Minibinder variants against a tellurite resistance-like domain-containing protein

The target was a tellurite resistance-like domain-containing protein from Alphaproteobacteria.

Target sequence: MTTDLPDGIKPYKRTATFSEDTVPAGLLAEHSTKDGVWGLIRIEEGKLRYVVTDPRRASTEVLLTPECEPGVVEPTILHRVEPVGAVRFHVQFLRVADATPFADKDEGGAHDQR

Starting binder sequence: SEERRAIEEFLAEAERRFPRVKSERDLRRVFEEFLRRRGKPLSARSRRRVFRMGLSIWFFYMESQ

Backbone model:
């Protein structure tokens, strides 16, 4: 099993840096991204527990640090995060870049929204 | 810090409006109203950072299900 990013995924937004005091409550609670929306959890300092709770995946808890690979958030997969002491981190959002060439051809009426 | 406090204050006021905020421009409008009501000025740098934090959290709201 791998959570590598698929080909054609491009970043389109990143968050400001959060700390243990500024992390949104929604990230601490079980949540998921919309279909087609990937995330990379990047730790700048400290530690952040990344917990996958979705029944479609093995139940996992990973301690993310600046030295490890970014946490990969799959679209629609339930998860949450837990600061472990002082932490600084941000989330980079990514989605399929193929929409750009497809959007350039949207005169044909092919406009799929995700 | 004052910046962190401003972020918390902004979000407390803005969350009621998140369902009606459809764009960054809408969020900017909400933020400008917040700044007027807050009274106490923020430096240009702090205003930018507070808005970016609010935008990040609003974006999570919009990209979550």
């Amino acid at each position: 099993m791998t959570t590598d990013l698929p080909d054609g995924i491009k970043p389109y937004k990143r968050t400001a840096t959060f700390s243990e005091d500024t992390v949104p409550a929604g990230l601490l609670a079980e949540h998921s991204t919309k279909d087609g929306v990937w995330g990379l959890i990047r730790i700048e300092e400290g530690k952040l527990r990344y917990v996958v709770t979705d029944p479609r995946r093995a139940s996992t808890e990973v301690l993310l640090t600046p030295e490890c690979e970014p946490g990969v958030v799959e679209p629609t997969i339930l998860h949450r995060v837990e600061p472990v002491g002082a932490v600084r981190f941000h989330v980079q959002f990514l989605r399929v870049a193929d929409a750009t060439p497809f959007a350039d051809k949207d005169e044909g009426g092919a406009h799929d929204q995700r | 810090s004052e910046e962190r406090r401003a972020i918390e204050e902004f979000l407390a006021e803005a969350e009621r409006r998140f369902p009606r905020v459809k764009s960054e421009r809408d969020l900017r409008r909400v933020f400008e109203e917040f700044l007027r009501r807050r009274g106490k000025p923020l430096s240009a740098r702090s205003r930018r950072r507070v808005f970016r934090m609010g935008l990040s959290i609003w974006f999570f709201y919009m990209e979550s299900q």

All structures and effects described here were computed with a structural model and, though plausible, have not been checked by experiment.

The first mutant combined Ser56Gly and Glu63Phe in binder helix 3, and predicted binding was reduced. Ser56 had rested against target Thr15 and Phe18 and hydrogen-bonded to the backbone of target Ala16, while Glu63 had shared a backbone hydrogen bond with target Lys34. The mutant could not be placed reliably on the target, so neither substitution could be singled out.

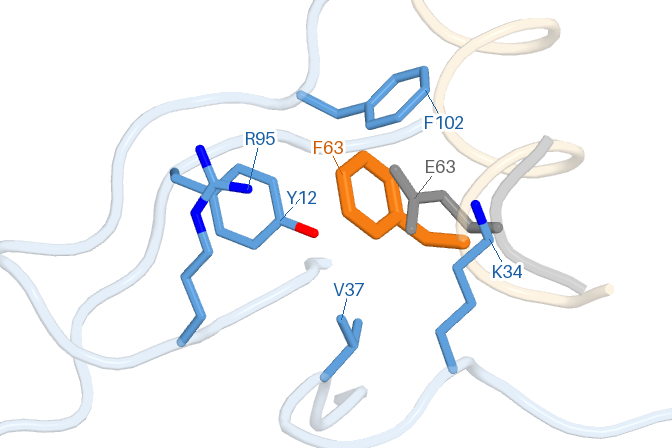
Glu63Phe, with the old side chain in gray, the new one in orange, and target residues including Tyr12, Lys34 and Val37 in blue. Throughout, dashed lines are the polar contacts of just the one model drawn; some don't hold up in repeat predictions, and the text doesn't count them.

Met53Ala with Phe60Tyr, also in helix 3, made the starting design less likely to bind, by the model. Met53 had touched target Phe18, and Phe60 had occupied a largely nonpolar patch formed by target Thr15, Phe18, Leu27, Val91 and Phe93. No dependable complex emerged. Shortening the methionine or burying a tyrosine hydroxyl could each have been responsible.

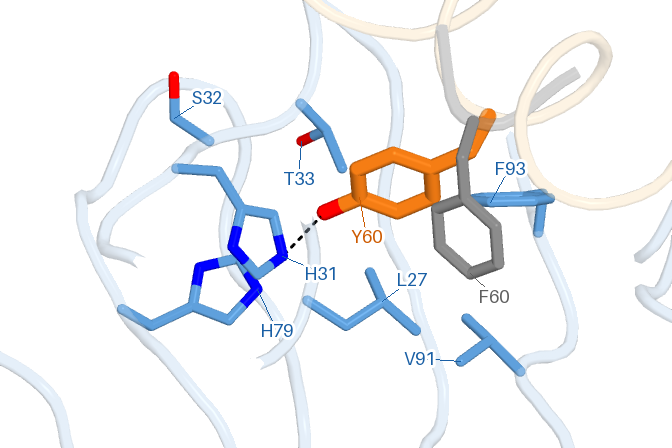
Phe60Tyr among target residues including Leu27, His31, Val91 and Phe93.

In the binder's C-terminal tail, Ser64Asp and Gln65Ser gave lower predicted affinity than the starting design. Ser64 had only grazed the target loop from His31 to Lys34, whereas Gln65 had hydrogen-bonded to target Ser32. Losing the glutamine may have loosened the tail, but the mutant's position on the target was too uncertain to tell.

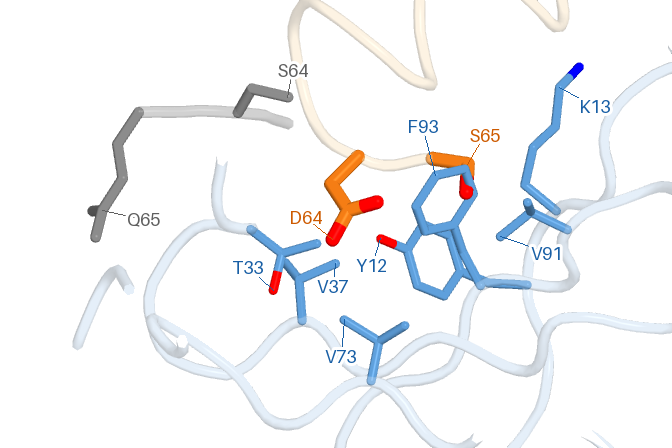
Ser64Asp and Gln65Ser laid onto the earlier design's pose, with target residues including Tyr12, Thr33 and Phe93.

With Phe60Ile alone, predicted binding was greatly improved. Isoleucine kept the contacts with target Thr15, Phe18, Leu27 and Phe93 and gave up the one with Val91. Since it reached no new partner, the likely explanation was shape, with a compact, branched side chain fitting this patch better than a broad ring. This mutant became the current lead.

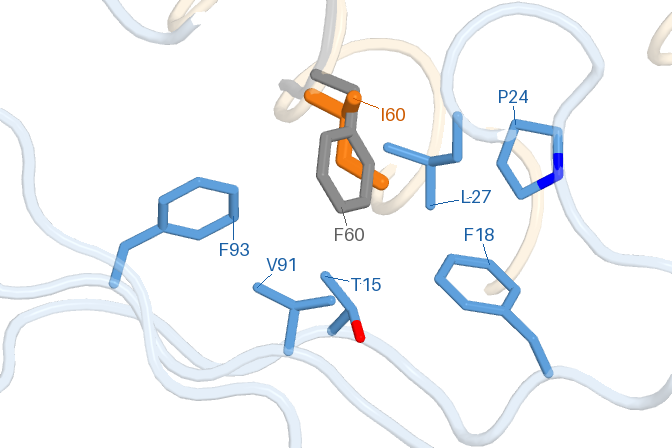
Phe60Ile with target Thr15, Phe18, Pro24, Leu27, Val91 and Phe93.

Adding Glu8Arg in helix 1 and Arg52Glu in helix 3 was expected to help. Glu8 had lacked a lasting partner, but Arg8 formed a salt bridge with target Asp21. Arg52 had leaned on target Ala16, which Glu52 only brushed. Binder Arg4 also gained a hydrogen bond to target Ser19 and a salt bridge with target Glu20, and binder Ile7 met target Thr22. Positive charge plausibly suited this acidic loop, though the substitutions were not tested separately. Both were carried forward.

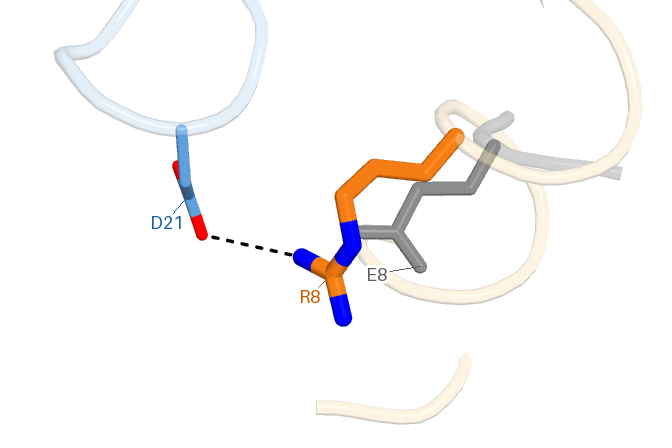
Glu8Arg beside target Asp21.

Ser56Ala and Ile57Ala together raised predicted affinity. Ala56 stayed against target Thr15 and Phe18 but lost the hydrogen bond to Ala16, and Ala57 kept target Pro24 while leaving Phe18. Binder Glu15 now reached target Pro24 and Ala25, hydrogen-bonding to the latter's backbone, although binder Arg4 and Met53 lost some contacts. The smaller side chains may have let the helices settle differently around Pro24. The pair joined the current lead.

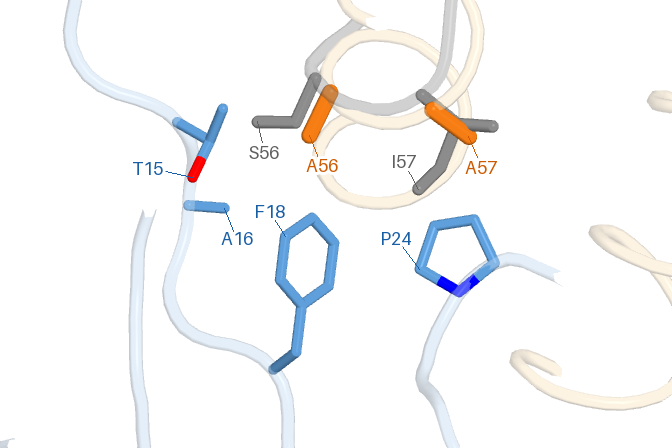
Ser56Ala and Ile57Ala with target Thr15, Ala16, Phe18 and Pro24.

Glu63Trp left the binder much less likely to bind, by the model. Glu63 had lain against target Tyr12 and Phe93, with a hydrogen bond to Tyr12 and a salt bridge to Lys34. Tryptophan kept the backbone bond to Lys34 and reached target Val37 and Phe102, but lost the polar side-chain interactions. Binder Glu15 also lost a hydrogen bond to target Gly26. The bulky ring may have disturbed the binder's seating despite touching more surface.

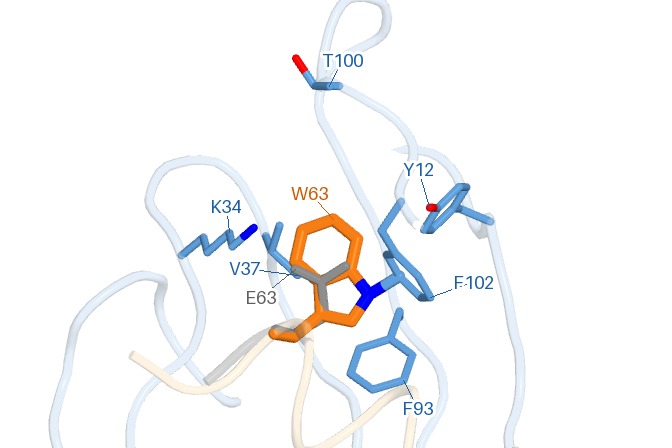
Glu63Trp, with the old binder laid onto the new pose, near target residues including Tyr12, Lys34 and Phe102.

For Ile60Glu with Glu63Arg, predicted affinity was far lower than for the current lead. The model found no trustworthy arrangement, so the new contacts were unknown. Burying a carboxylate where Ile60 had met target Phe18, Leu27 and Phe93 was probably costly, and arginine reversed a charge that had paired with target Lys34. Either substitution could have contributed.

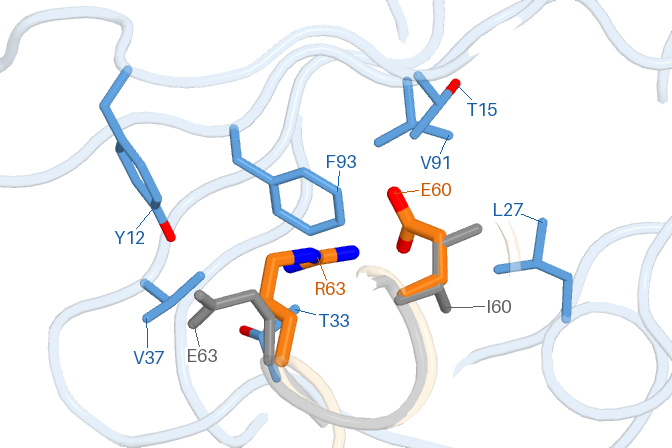
Ile60Glu and Glu63Arg laid onto the earlier design's pose, with target residues including Tyr12, Leu27 and Phe93.

Phe59Asp and Ile60His, neighbours in helix 3, were together expected to hurt. Phe59 had contacted target Tyr12, Lys13 and Phe93, whereas Asp59 held only Lys13, now with a salt bridge. His60 kept target Leu27 and Phe93 and hydrogen-bonded to His31, but left Thr15 and Phe18. Binder Glu63 switched its salt bridge from target Lys34 to Lys13. The new polar bonds apparently did not repay the lost nonpolar packing, and the current lead stood.

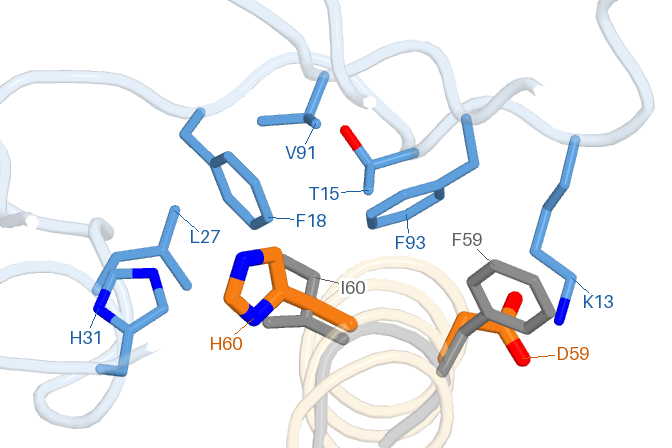
Phe59Asp and Ile60His with target residues including Lys13, Leu27, His31 and Phe93.

When Ala56Ser was paired with Glu63Gln, predicted binding was improved. The restored serine regained its hydrogen bond to the backbone of target Ala16. Gln63 gave up the salt bridge with target Lys34 but kept the backbone bond there, along with the contacts to Tyr12 and Phe93. Nearby, the backbone of binder Met62 bonded to target Lys34, and binder Gln65 gained a hydrogen bond and packing with target Ser32. These added bonds may explain the gain, which could not be assigned to either substitution alone. Both were kept.

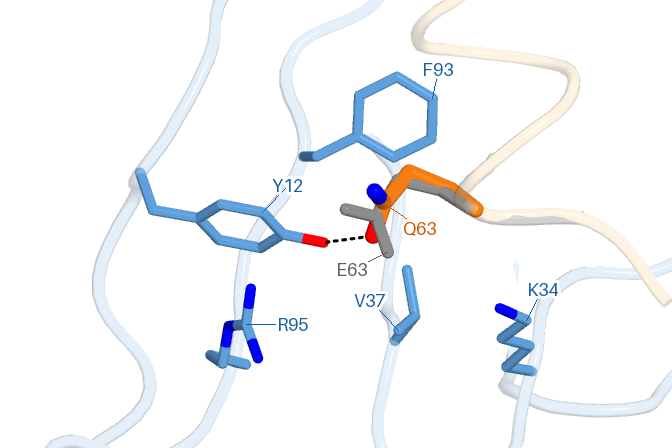
Glu63Gln with target Tyr12, Lys34, Val37, Phe93 and Arg95.

Glu15Val in helix 1, made with Ser56Asn, sharply reduced predicted binding. Glu15 had touched target Pro24 and Ala25 and hydrogen-bonded to the backbone of Ala25 and Gly26, while valine made no persistent contact. Asn56 preserved the serine's interactions and also pressed against target Ala16. In the tail, Gln65 let go of target Ser32, and Ser64 bonded to it instead. The missing glutamate was a plausible cause, though crowding by asparagine could not be excluded.

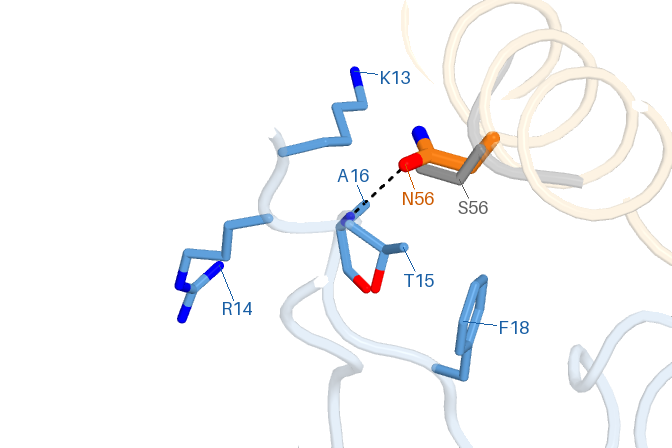
Ser56Asn with target Lys13, Arg14, Thr15, Ala16 and Phe18.

Phe59Asp with Gln63Glu left predicted binding essentially unchanged. Asp59 again traded contact with target Tyr12 and Phe93 for a salt bridge to Lys13. Glu63 also paired with Lys13 and touched target Val37, while binder Met62 and Gln65 lost hydrogen bonds. The gains and losses seemed to cancel, suggesting that histidine at position 60 had been the larger problem in the earlier Asp59 mutant. The current lead was retained.

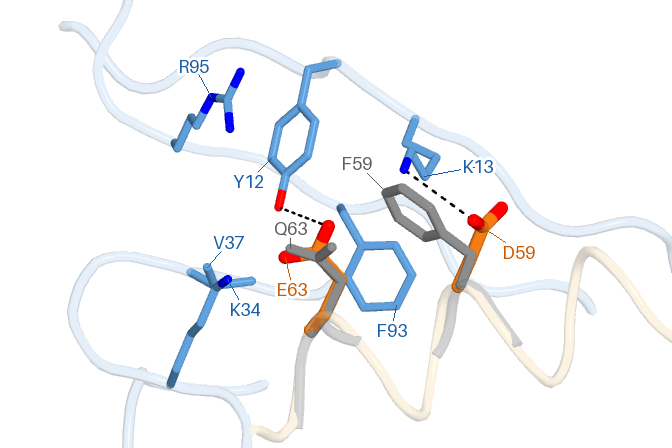
Phe59Asp and Gln63Glu with target residues including Tyr12, Lys13, Lys34 and Phe93.

The helix 1 substitutions Arg8His and Glu15Ala lowered predicted affinity. His8 hydrogen-bonded to the backbone of target Asp21 in place of the arginine's salt bridge. Ala15 lost the glutamate's hold on target Pro24, Ala25 and Gly26. Histidine is mostly uncharged and alanine is short and nonpolar, so either could have weakened the attachment of this helix.

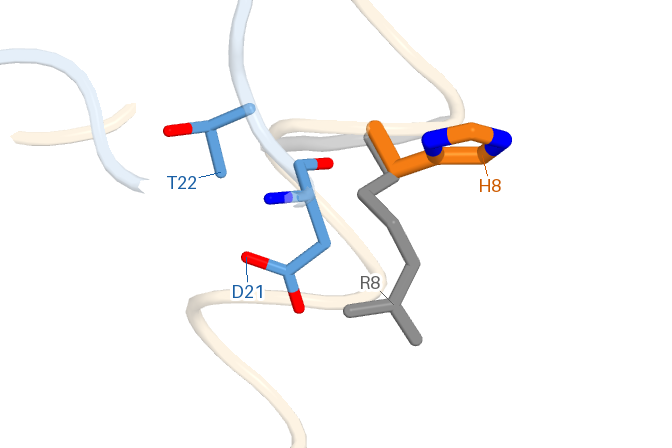
Arg8His beside target Asp21 and Thr22.

A mutant carrying Ala57Thr and Ile60Phe was far less likely to bind, by the model. Thr57 touched target Pro24, as alanine had. Phe60 kept target Leu27 and Phe93 but met His31 instead of Thr15 and Phe18. This agreed with the earlier preference for isoleucine over phenylalanine, although the threonine might have added to the penalty.

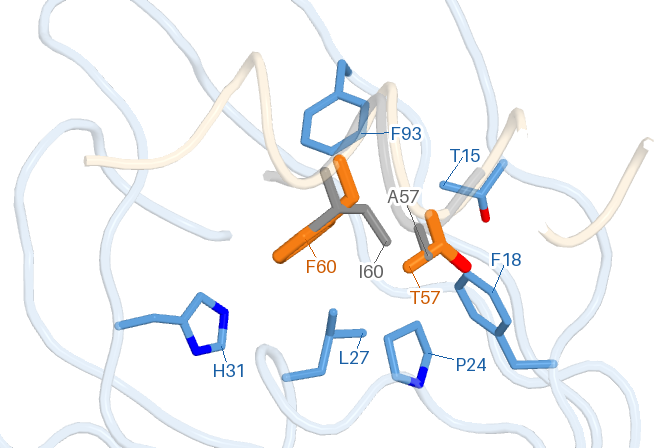
Ala57Thr and Ile60Phe with target Thr15, Phe18, Pro24, Leu27, His31 and Phe93.

After Gln63Lys, predicted affinity was about the same. Lysine lost the hydrogen bond to target Tyr12, but still lay along Tyr12 and Phe93, added Val37 and kept the backbone bond with Lys34. The position therefore seemed to accept a slender, flexible side chain without requiring a particular charge. The substitution was not adopted.

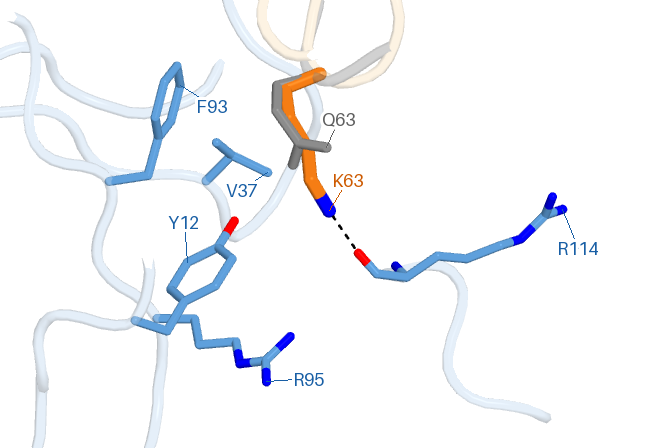
Gln63Lys with target Tyr12, Val37, Phe93, Arg95 and Arg114.

On its own, Ala57Tyr was expected to hurt severely. Alanine had contacted only target Pro24, while tyrosine also reached Phe18 and hydrogen-bonded to the backbone of Thr22. In helix 1, however, Arg4 lost its salt bridge with target Glu20, Ile7 left target Thr22, and Arg8 no longer rested against target Asp21. The large ring probably pushed that helix away from the acidic loop.

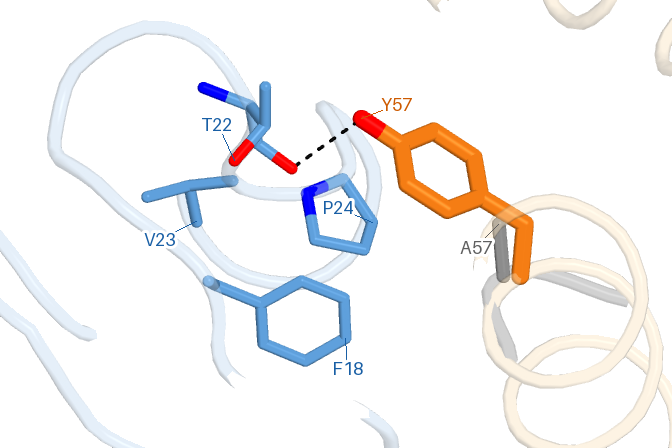
Ala57Tyr with target Phe18, Thr22, Val23 and Pro24.

Ser64Asn made no appreciable difference to predicted binding. Serine had skimmed the target loop from His31 to Lys34, and asparagine settled against Ser32. Elsewhere, binder Arg49 lost its hydrogen bond to the backbone of target Thr17. The side chain at position 64 appeared to contribute little, and serine was retained.

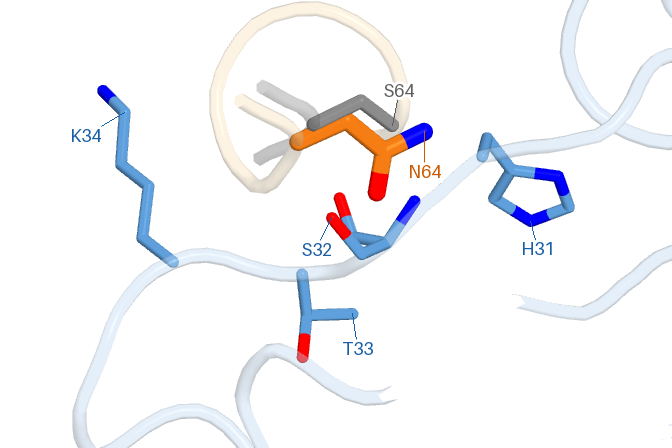
Ser64Asn with target His31, Ser32, Thr33 and Lys34.

The best design overall was the current lead established by Ala56Ser and Glu63Gln. It differed from the start by Glu8Arg, Arg52Glu, Ile57Ala, Phe60Ile and Glu63Gln. Its predicted affinity was far higher than the starting design's, and its interface was modelled with confidence.

Final binder sequence: SEERRAIREFLAEAERRFPRVKSERDLRRVFEEFLRRRGKPLSARSRRRVFEMGLSAWFIYMQSQ

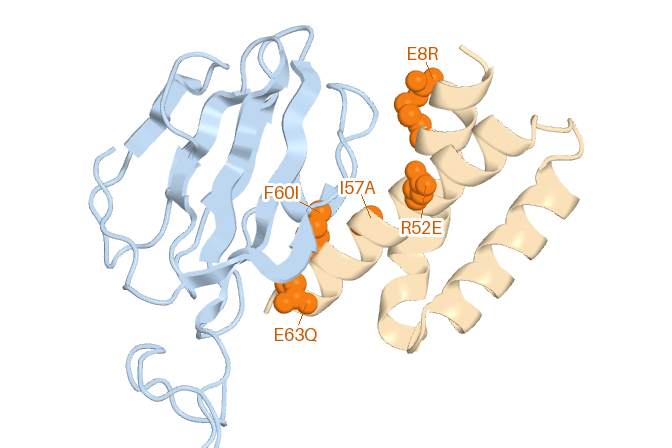
The whole final complex, with the target in pale blue, the binder in pale orange and the side chains that differ from the start as orange spheres.

Overall, the predictions favored a binder that set helix 3 against the target's nonpolar patch around Phe18, Leu27 and Phe93. The clearest preference was for a compact aliphatic side chain, isoleucine, at binder position 60. Small residues were favored nearby, with serine or alanine at 56 and alanine at 57. Position 63 accommodated glutamine, glutamate or lysine beside target Tyr12 while its backbone bonded to target Lys34. Phe59 could give way to aspartate when accompanied by Glu63, with both pairing with target Lys13.

Around this core, the favored designs had Arg4 and Arg8 facing target Glu20 and Asp21, Glu15 accepting hydrogen bonds from the backbone of target Ala25 and Gly26, and Gln65 holding target Ser32. Support for these came only from modelled contacts and paired substitutions. The predictions argued against aromatic or polar residues at 60, large rings at 57 or 63, and short nonpolar residues at 15. Extra contacts from a bulky side chain were no guarantee of higher predicted affinity, particularly when helix 1 lost contacts in exchange.